Researcher: The target is a Phage-Barnase-EndoU-ColicinE5/D-RelE like nuclease 2 domain-containing protein from the TACK group.

Target chain, possibly one domain of the protein: MPFVFETAAYDGKIIRLTETQWLHVVFFHPELEGEQKKMKEVLENPEIVVRGATEDTKICYKFYPSTPVASKYLAVVVKVLDREGFIVTSYFTEGVRRGEVLWRKTAS

Starting binder: QEDPEEIEAELFLSLSEEEQLFFIEFMREVRKYLGRDEFEKALRLFIEFVKSGNKTEEAIKSFLARLIEIFKRRRRRRKKKQ

Structure prediction before any mutation:
Amino acid sequence: MPFVFETAAYDGKIIRLTETQWLHVVFFHPELEGEQKKMKEVLENPEIVVRGATEDTKICYKFYPSTPVASKYLAVVVKVLDREGFIVTSYFTEGVRRGEVLWRKTAS
Amino acid sequence: QEDPEEIEAELFLSLSEEEQLFFIEFMREVRKYLGRDEFEKALRLFIEFVKSGNKTEEAIKSFLARLIEIFKRRRRRRKKKQ
């Protein structure tokens, strides 16, 4: 299965982005074209992680002062299995979704 | 309240690669003819079709072709009404 990238996320799990899922993301969010490096950065070093829309999903967020749109947070939604996961979707957003916080970056 | 975009994207992830590629082709074709609301309706119909067990490449292609024609007819009717 071809991957656009794979990376070890903040929690050590391997997260993968498939080529077909990438096409889906860009179709719905064309402003993400060329932003794969930022998506990887969000998974590796998020500021906050919250529960997603389903039990098996979580959303990693990171703030970016400069983005192609008005919204400054990059959200990366992942489906998590035992030791690995896959990117579901990604988008720029105004803020972090309310809900169960799963992880938060400590101030350093 | 669930986020419909995230739910649809997770369902897409669950499809086989062949189904995913045909769905991408469907989205590209339908975008040429439909507005945003019509496109979202078409997405829901497709997802329901696949979830009901219609997973062969031929069944998916046939269903997508039918949806494209249905929504082309609806678009033509709305343009003619004032």

Structures and outcomes alike are computed, with each predicted complex judged at its interface, and nothing here is measured.

The first step is E17Y/L43Q, made on the starting binder, which serves as the parent (the best design so far). The binder's E17, in helix 2, only grazes the target's T20, and L43, in helix 3, packs against the target's F28. Does the variant bind more tightly or more loosely than the parent?

Modeller: Neither; it is predicted to bind about as well, so the parent stays. Y17 now packs on T20, Q43 still rests on F28, and the binder's F23 picks up the target's H24. Perhaps these positions sit where the interface tolerates a change of side chain.

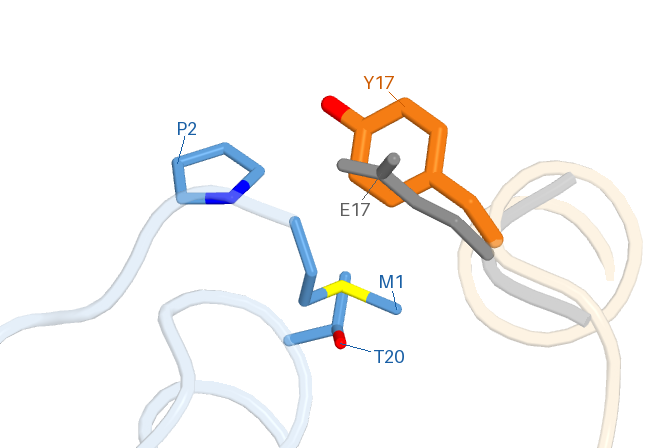
Close-up of E17Y, with the old side chain in gray, the new one in orange and the target's M1, P2 and T20 in blue. Dashes in these pictures mark polar contacts in a single prediction; the text counts only contacts that most of the models share.

Researcher: Next, E8S/A9R in helix 1. In the parent, E8 hydrogen-bonds to and packs on the target's H24, while A9 packs on V88 and T89 and its backbone hydrogen-bonds to Q21. Does this pair impair binding?

Modeller: Yes, predicted binding is impaired, and the parent stays. S8 keeps the hydrogen bond to H24, but R9 touches only V88. Nearby, the binder's E6 loses its hydrogen bond to the backbone of A53 and its packing on A53 and V77, while P4 and E5 gain F28 and E5 also hydrogen-bonds to T89. A likely reason is size: arginine is far bulkier than alanine and may not fit so close to the target.

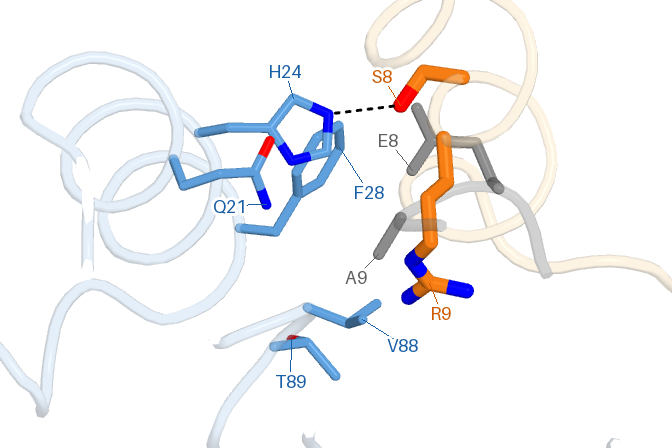
Close-up of A9R and E8S, with the target's Q21, H24, F28, V88 and T89.

Researcher: Now E6P/L13Y, also in helix 1. E6 packs on the target's A53 and V77, its side chain hydrogen-bonds to the backbone of A53, and it forms a salt bridge with R97. L13 packs on Q21, K79 and F86. Does the variant have better affinity than the parent?

Modeller: No, much poorer predicted affinity; the parent stays. The model no longer settles on one way of docking the binder, so there are no new contacts to trust. One plausible factor is that proline has no acid to offer R97 or the backbone of A53, though L13Y changes at the same time and could share the blame.

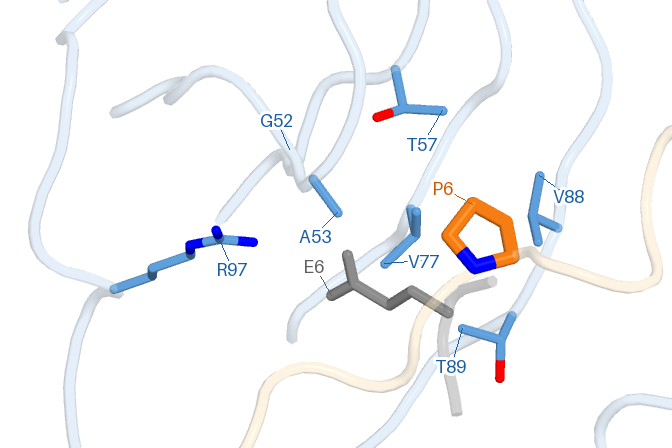
Close-up of E6P, with the target's A53, V77 and R97 among the residues drawn.

Researcher: E6 again, this time as E6R/F39W. E6 has the contacts just described, and F39, in helix 3, packs on the target's F27 and F28. Any binding benefit?

Modeller: None; the pair is a severe liability in the predictions, and the parent stays. Again the binder's placement is too uncertain to read contacts from. R6 would bring a positive charge towards the target's R97, where the parent has a negative one, which probably hurts. The share due to F39W can't be separated.

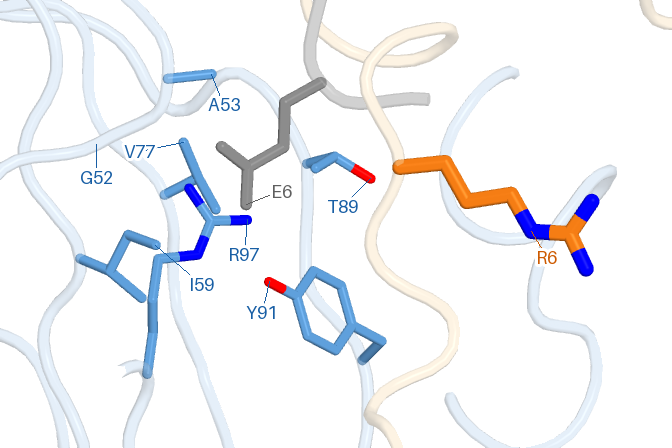
Close-up of E6R, laid onto the earlier design's pose, with the target's A53, V77 and R97 among the residues drawn.

Researcher: The next step is E2I/M27W. E2, in the loop before helix 1, has no lasting contact with the target. M27, in helix 2, packs on the target's F27 and F28. Tighter or looser than the parent?

Modeller: Neither; predicted binding is about equal, and the parent stays. I2 still finds no lasting contact, and W27 keeps F27 but not F28. Tryptophan's large hydrophobic ring may make up on F27 for what it gives up on F28.

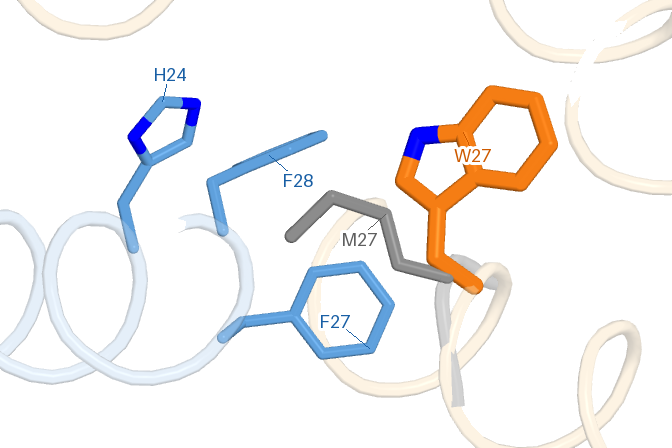
Close-up of M27W, with the target's H24, F27 and F28.

Researcher: Then E5D/R28K. E5, in helix 1, hydrogen-bonds to the target's H29, and R28, in helix 2, packs on the target's F27. Does this impair binding?

Modeller: No; predicted binding is left intact, though not improved, so the parent stays. D5 has no lasting contact and K28 only brushes F27. Both mutations keep the charge while shortening or slimming the side chain, and the contacts they weaken seem to count for little in this parent.

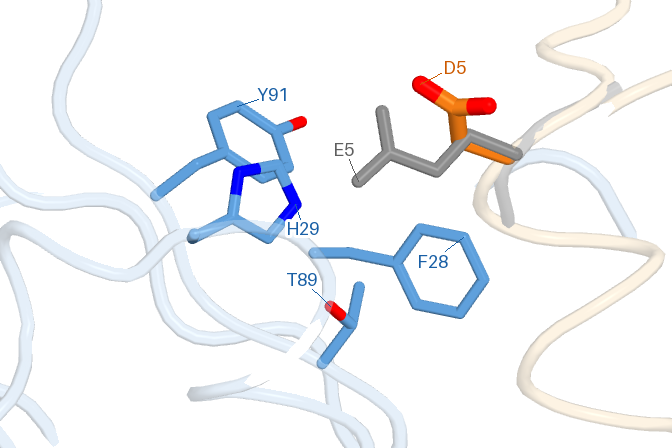
Close-up of E5D, with the target's F28, H29, T89 and Y91.

Researcher: Next, F12S/Q20H. F12, in helix 1, packs on the target's T20, Q21 and H24. Q20, in helix 2, packs on and hydrogen-bonds to T20. Does the variant have better affinity than the parent?

Modeller: No, poorer predicted affinity, so the parent stays. The binder shifts on the target. S12 hydrogen-bonds to Q21, and H20 packs on T20 and H24 and hydrogen-bonds to Q21 and H24. E5 and E8 also find new partners in Y91 and H29, but E5 loses its hydrogen bond to H29, and E6 loses the one to the A53 backbone along with its packing on V77. The new polar contacts probably don't replace the hydrophobic surface of the phenylalanine ring.

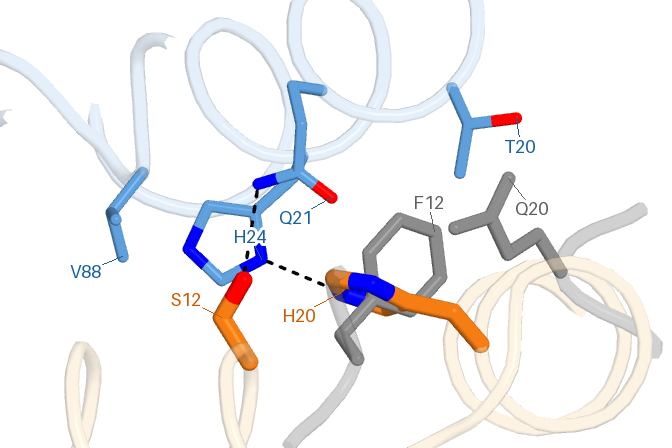
Close-up of Q20H and F12S, with the target's T20, Q21, H24 and V88.

Researcher: Position 27 returns with E2L/M27I. E2 still has no lasting contact, and M27 packs on the target's F27 and F28. Any binding benefit?

Modeller: None; it is predicted to be a large setback, and the parent stays. L2 only skims A53, and I27 keeps F27 but loses F28. E10 and F12 give up contacts with T54, K79 and T20, while R36 gains F28 and E5 packs on H29. Isoleucine is shorter than methionine, which may matter, but W27 also lost F28 at no cost, so the contacts don't fully explain the size of the drop.

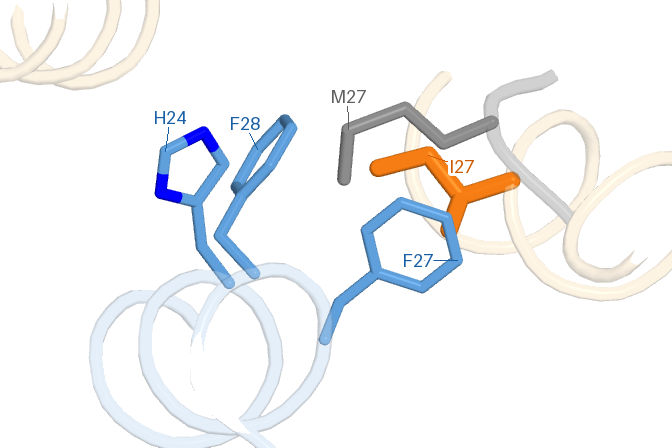
Close-up of M27I, with the target's H24, F27 and F28.

Researcher: Now F12R/I24T. F12 packs on the target's T20, Q21 and H24, and I24, in helix 2, packs on L23 and H24. Is binding tighter or looser?

Modeller: Much looser, by prediction, and the parent stays. No dependable docking emerges, so the new contacts can't be read. Both mutations trade a hydrophobic side chain for a charged or polar one, which likely weakens the packing around H24; which of them costs more is unknown.

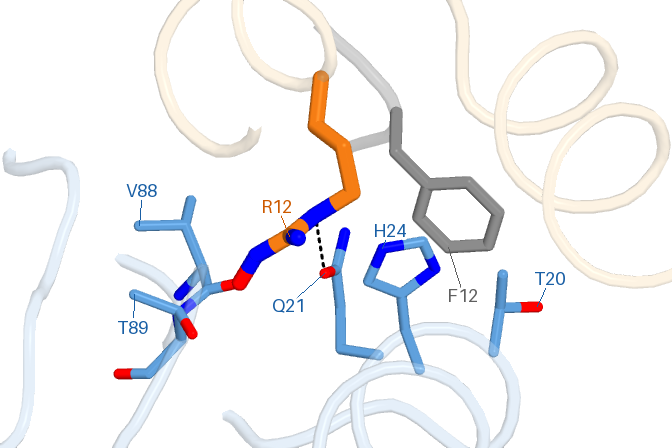
Close-up of F12R, with the target's T20, Q21, H24, V88 and T89.

Researcher: The next step is E2H/L13R. E2 has no lasting contact, and L13 packs on the target's Q21, K79 and F86. Does this impair binding?

Modeller: No, predicted binding improves. Both mutations are carried forward, and this variant becomes the parent. H2 now packs on Y91, while R13 keeps only F86. E5 adds packing on H29 and a hydrogen bond to T89, and E10 packs on V88 but loses its hydrogen bond to T54. L43 lets go of F28. The aromatic ring of H2 against that of Y91 is a likely contributor, though the two mutations are never tested apart.

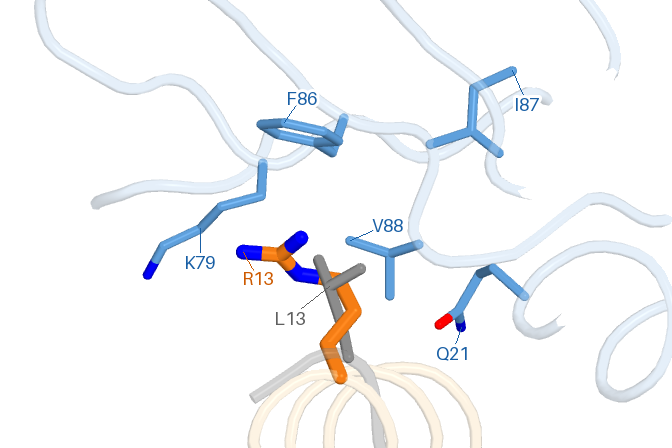
Close-up of L13R, with the target's Q21, K79, F86, I87 and V88.

Researcher: On that new parent comes E10L/I24L. E10, in helix 1, has a salt bridge with the target's K79 and packs on V88. I24 now packs on L23 alone. Does the pair have better affinity than the parent?

Modeller: Yes, better predicted affinity. Both mutations are kept alongside E2H and L13R, giving a new parent. L10 packs on T54, T57, K79 and V88, L24 packs on T20, L23 and H24, and I7 reaches A53. The salt bridge is gone, but the wider hydrophobic packing probably outweighs it. The pair shares the credit.

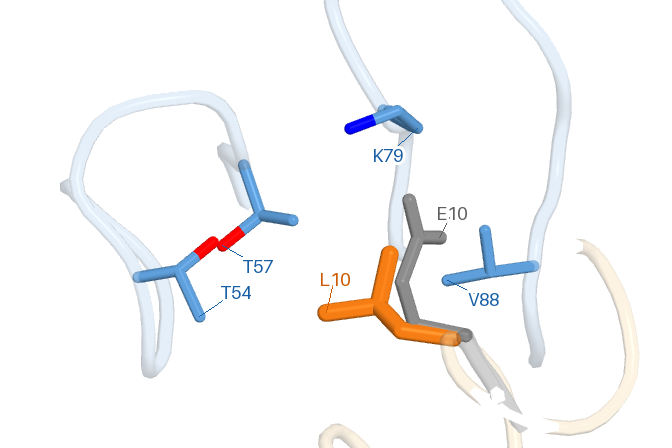
Close-up of E10L, with the target's T54, T57, K79 and V88.

Researcher: Then A9M/E17S. A9 packs on the target's V88 and T89, and E17 just grazes T20. Any binding benefit?

Modeller: None; a heavy predicted loss, and the parent stays. M9 actually touches more of the target: H24, V25, F28, V88 and T89. S17 makes only a faint contact with M1. E6 gains a salt bridge with R97, but E5 loses its packing on Y91 and I7 loses A53. The larger methionine may crowd its neighbours out of place, though a contact list can't show that directly.

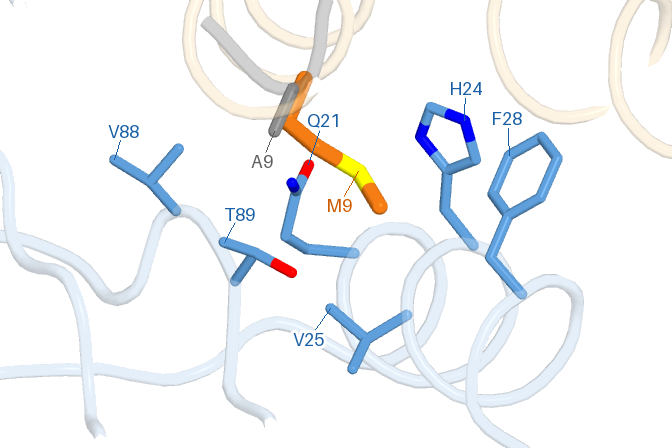
Close-up of A9M, with the target's H24, V25, F28, V88 and T89 among the residues drawn.

Researcher: Next, R13M/M27L. R13 packs on the target's F86, and M27 now packs on H24, F27 and F28. Tighter or looser than the parent?

Modeller: Looser, by prediction, so the parent stays. M13 gains Q21, K79 and V88 besides F86, and L27 keeps F27 and F28 but loses H24. E6 gains a salt bridge with R97 and the backbone of A9 a hydrogen bond to Q21, while E5 loses its packing on Y91. Most of these changes look favourable, so the contacts don't explain the result.

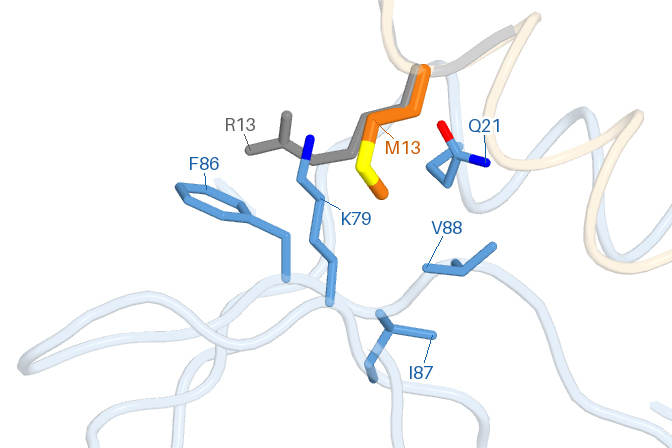
Close-up of R13M, with the target's Q21, K79, F86, I87 and V88.

Researcher: R13M appears again, now as R13M/F39K. R13 packs on F86, and F39 packs on the target's F27 and F28. Does this impair binding?

Modeller: Yes, predicted binding is impaired, and the parent stays. M13 still packs on F86. K39 stays on F27 and F28, and its side chain hydrogen-bonds to the backbone of F27. Near the start of the binder, H2 trades Y91 for A53 and R97, and D3 trades A53 and R97 for Y91. Lysine lacks the aromatic ring that F39 offers the two phenylalanines, a probable cost, but R13M may contribute too.

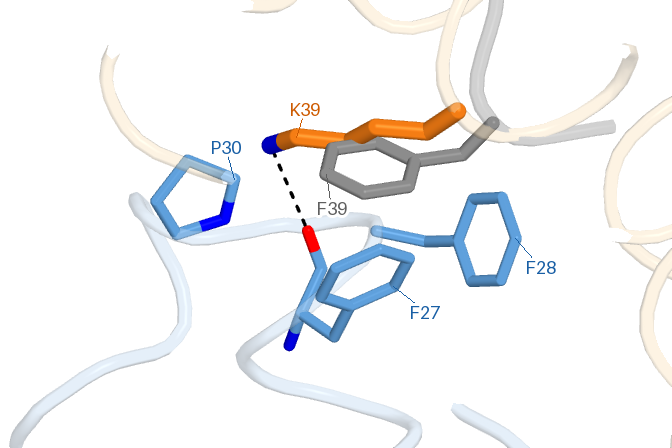
Close-up of F39K, with the old binder laid onto the new pose and the target's F27, F28 and P30.

Researcher: Now E8D/R36K, which keeps both charges. E8 hydrogen-bonds to the target's H24, and R36, in helix 3, packs on F28. Does it have better affinity than the parent?

Modeller: No, far poorer predicted affinity; the parent stays. D8 keeps the hydrogen bond to H24, but K36 has no lasting contact. H2 moves from Y91 to A53, D3 loses A53, and E5 loses its hydrogen bond to T89, while E6 gains G52 and T57. The lost packing of R36 on F28 may play a part, but the visible changes seem modest for so large a drop.

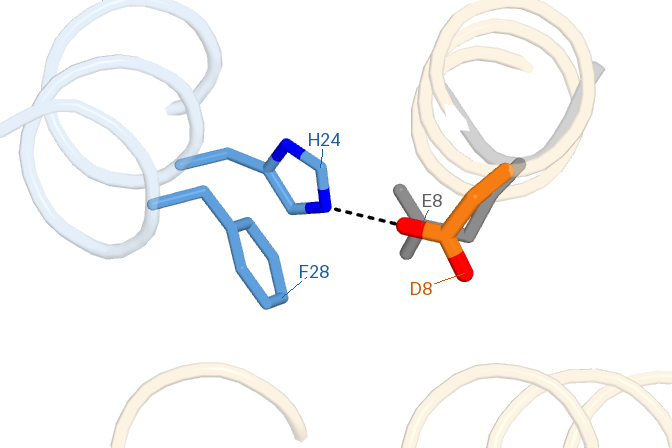
Close-up of E8D, with the target's H24 and F28.

Researcher: The next step is E6I/F12T. E6 packs on the target's A53, I59 and V77, and its side chain hydrogen-bonds to the backbone of A53. F12 packs on Q21 and H24. Any binding benefit?

Modeller: None; it is a grave liability in the predictions, and the parent stays. The docking becomes unreliable, so no new contacts can be described. I6 can't supply the side-chain hydrogen bond that E6 makes, and T12 has no aromatic ring, so either loss could be responsible.

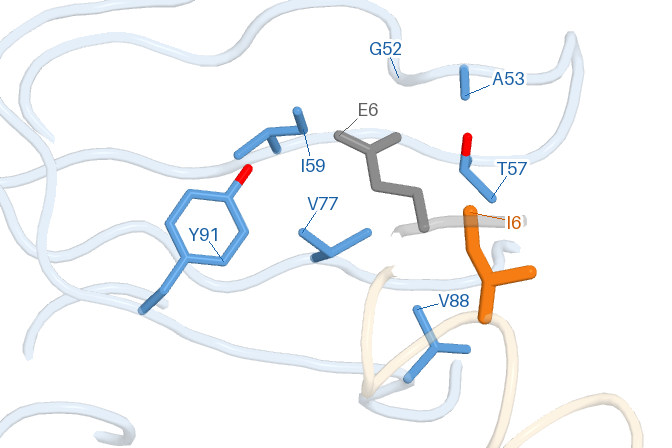
Close-up of E6I, laid onto the earlier design's pose, with the target's A53, I59 and V77 among the residues drawn.

Researcher: Which design stands at the end?

Modeller: The one carrying E2H, L13R, E10L and I24L. It is predicted to bind far better than the starting binder, though whether it really binds is unknown.

Final binder: QHDPEEIEALLFRSLSEEEQLFFLEFMREVRKYLGRDEFEKALRLFIEFVKSGNKTEEAIKSFLARLIEIFKRRRRRRKKKQ

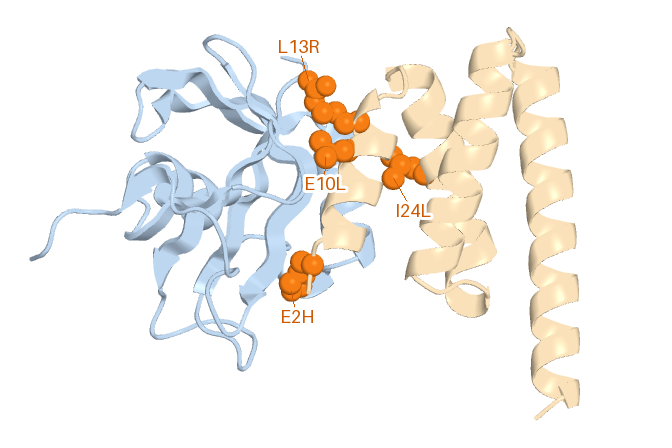
The whole final complex, with the target in pale blue, the binder in pale orange and the side chains that differ from the start as orange spheres.

Researcher: What does this target want from a binder?

Modeller: In helix 1, the predictions favor an acid at position 6, beside A53 and V77. Proline, arginine and isoleucine there all come with a lost pose, each alongside a second mutation. They favor phenylalanine at 12, against Q21 and H24, since serine, arginine and threonine all appear in losing pairs. Position 9 seems to want a small residue facing V88 and T89, as arginine and methionine both come with losses. Leucine at 10 suits the patch formed by T54, T57, K79 and V88, and histidine at 2 can meet Y91, though each arrives with a partner that may share the credit.

In helices 2 and 3, the target's F27 and F28 call for hydrophobic or aromatic partners. Methionine is the safest choice at 27: tryptophan is neutral in the starting binder, while isoleucine and leucine come with losses. Phenylalanine is the safest at 39, since the pairs with tryptophan and lysine both fare worse. Leucine at 24 fits against T20, L23 and H24, whereas threonine there belongs to a failed pair.

Position 13 is less clear. Arginine is in the best design, and methionine comes with a loss twice, despite good contacts. The things to avoid are removing the acid at 6, putting bulk at 9, and putting polar or charged side chains where 12 and 24 pack. A longer contact list is also no guarantee: A9M touches more of the target and is still predicted to bind far worse.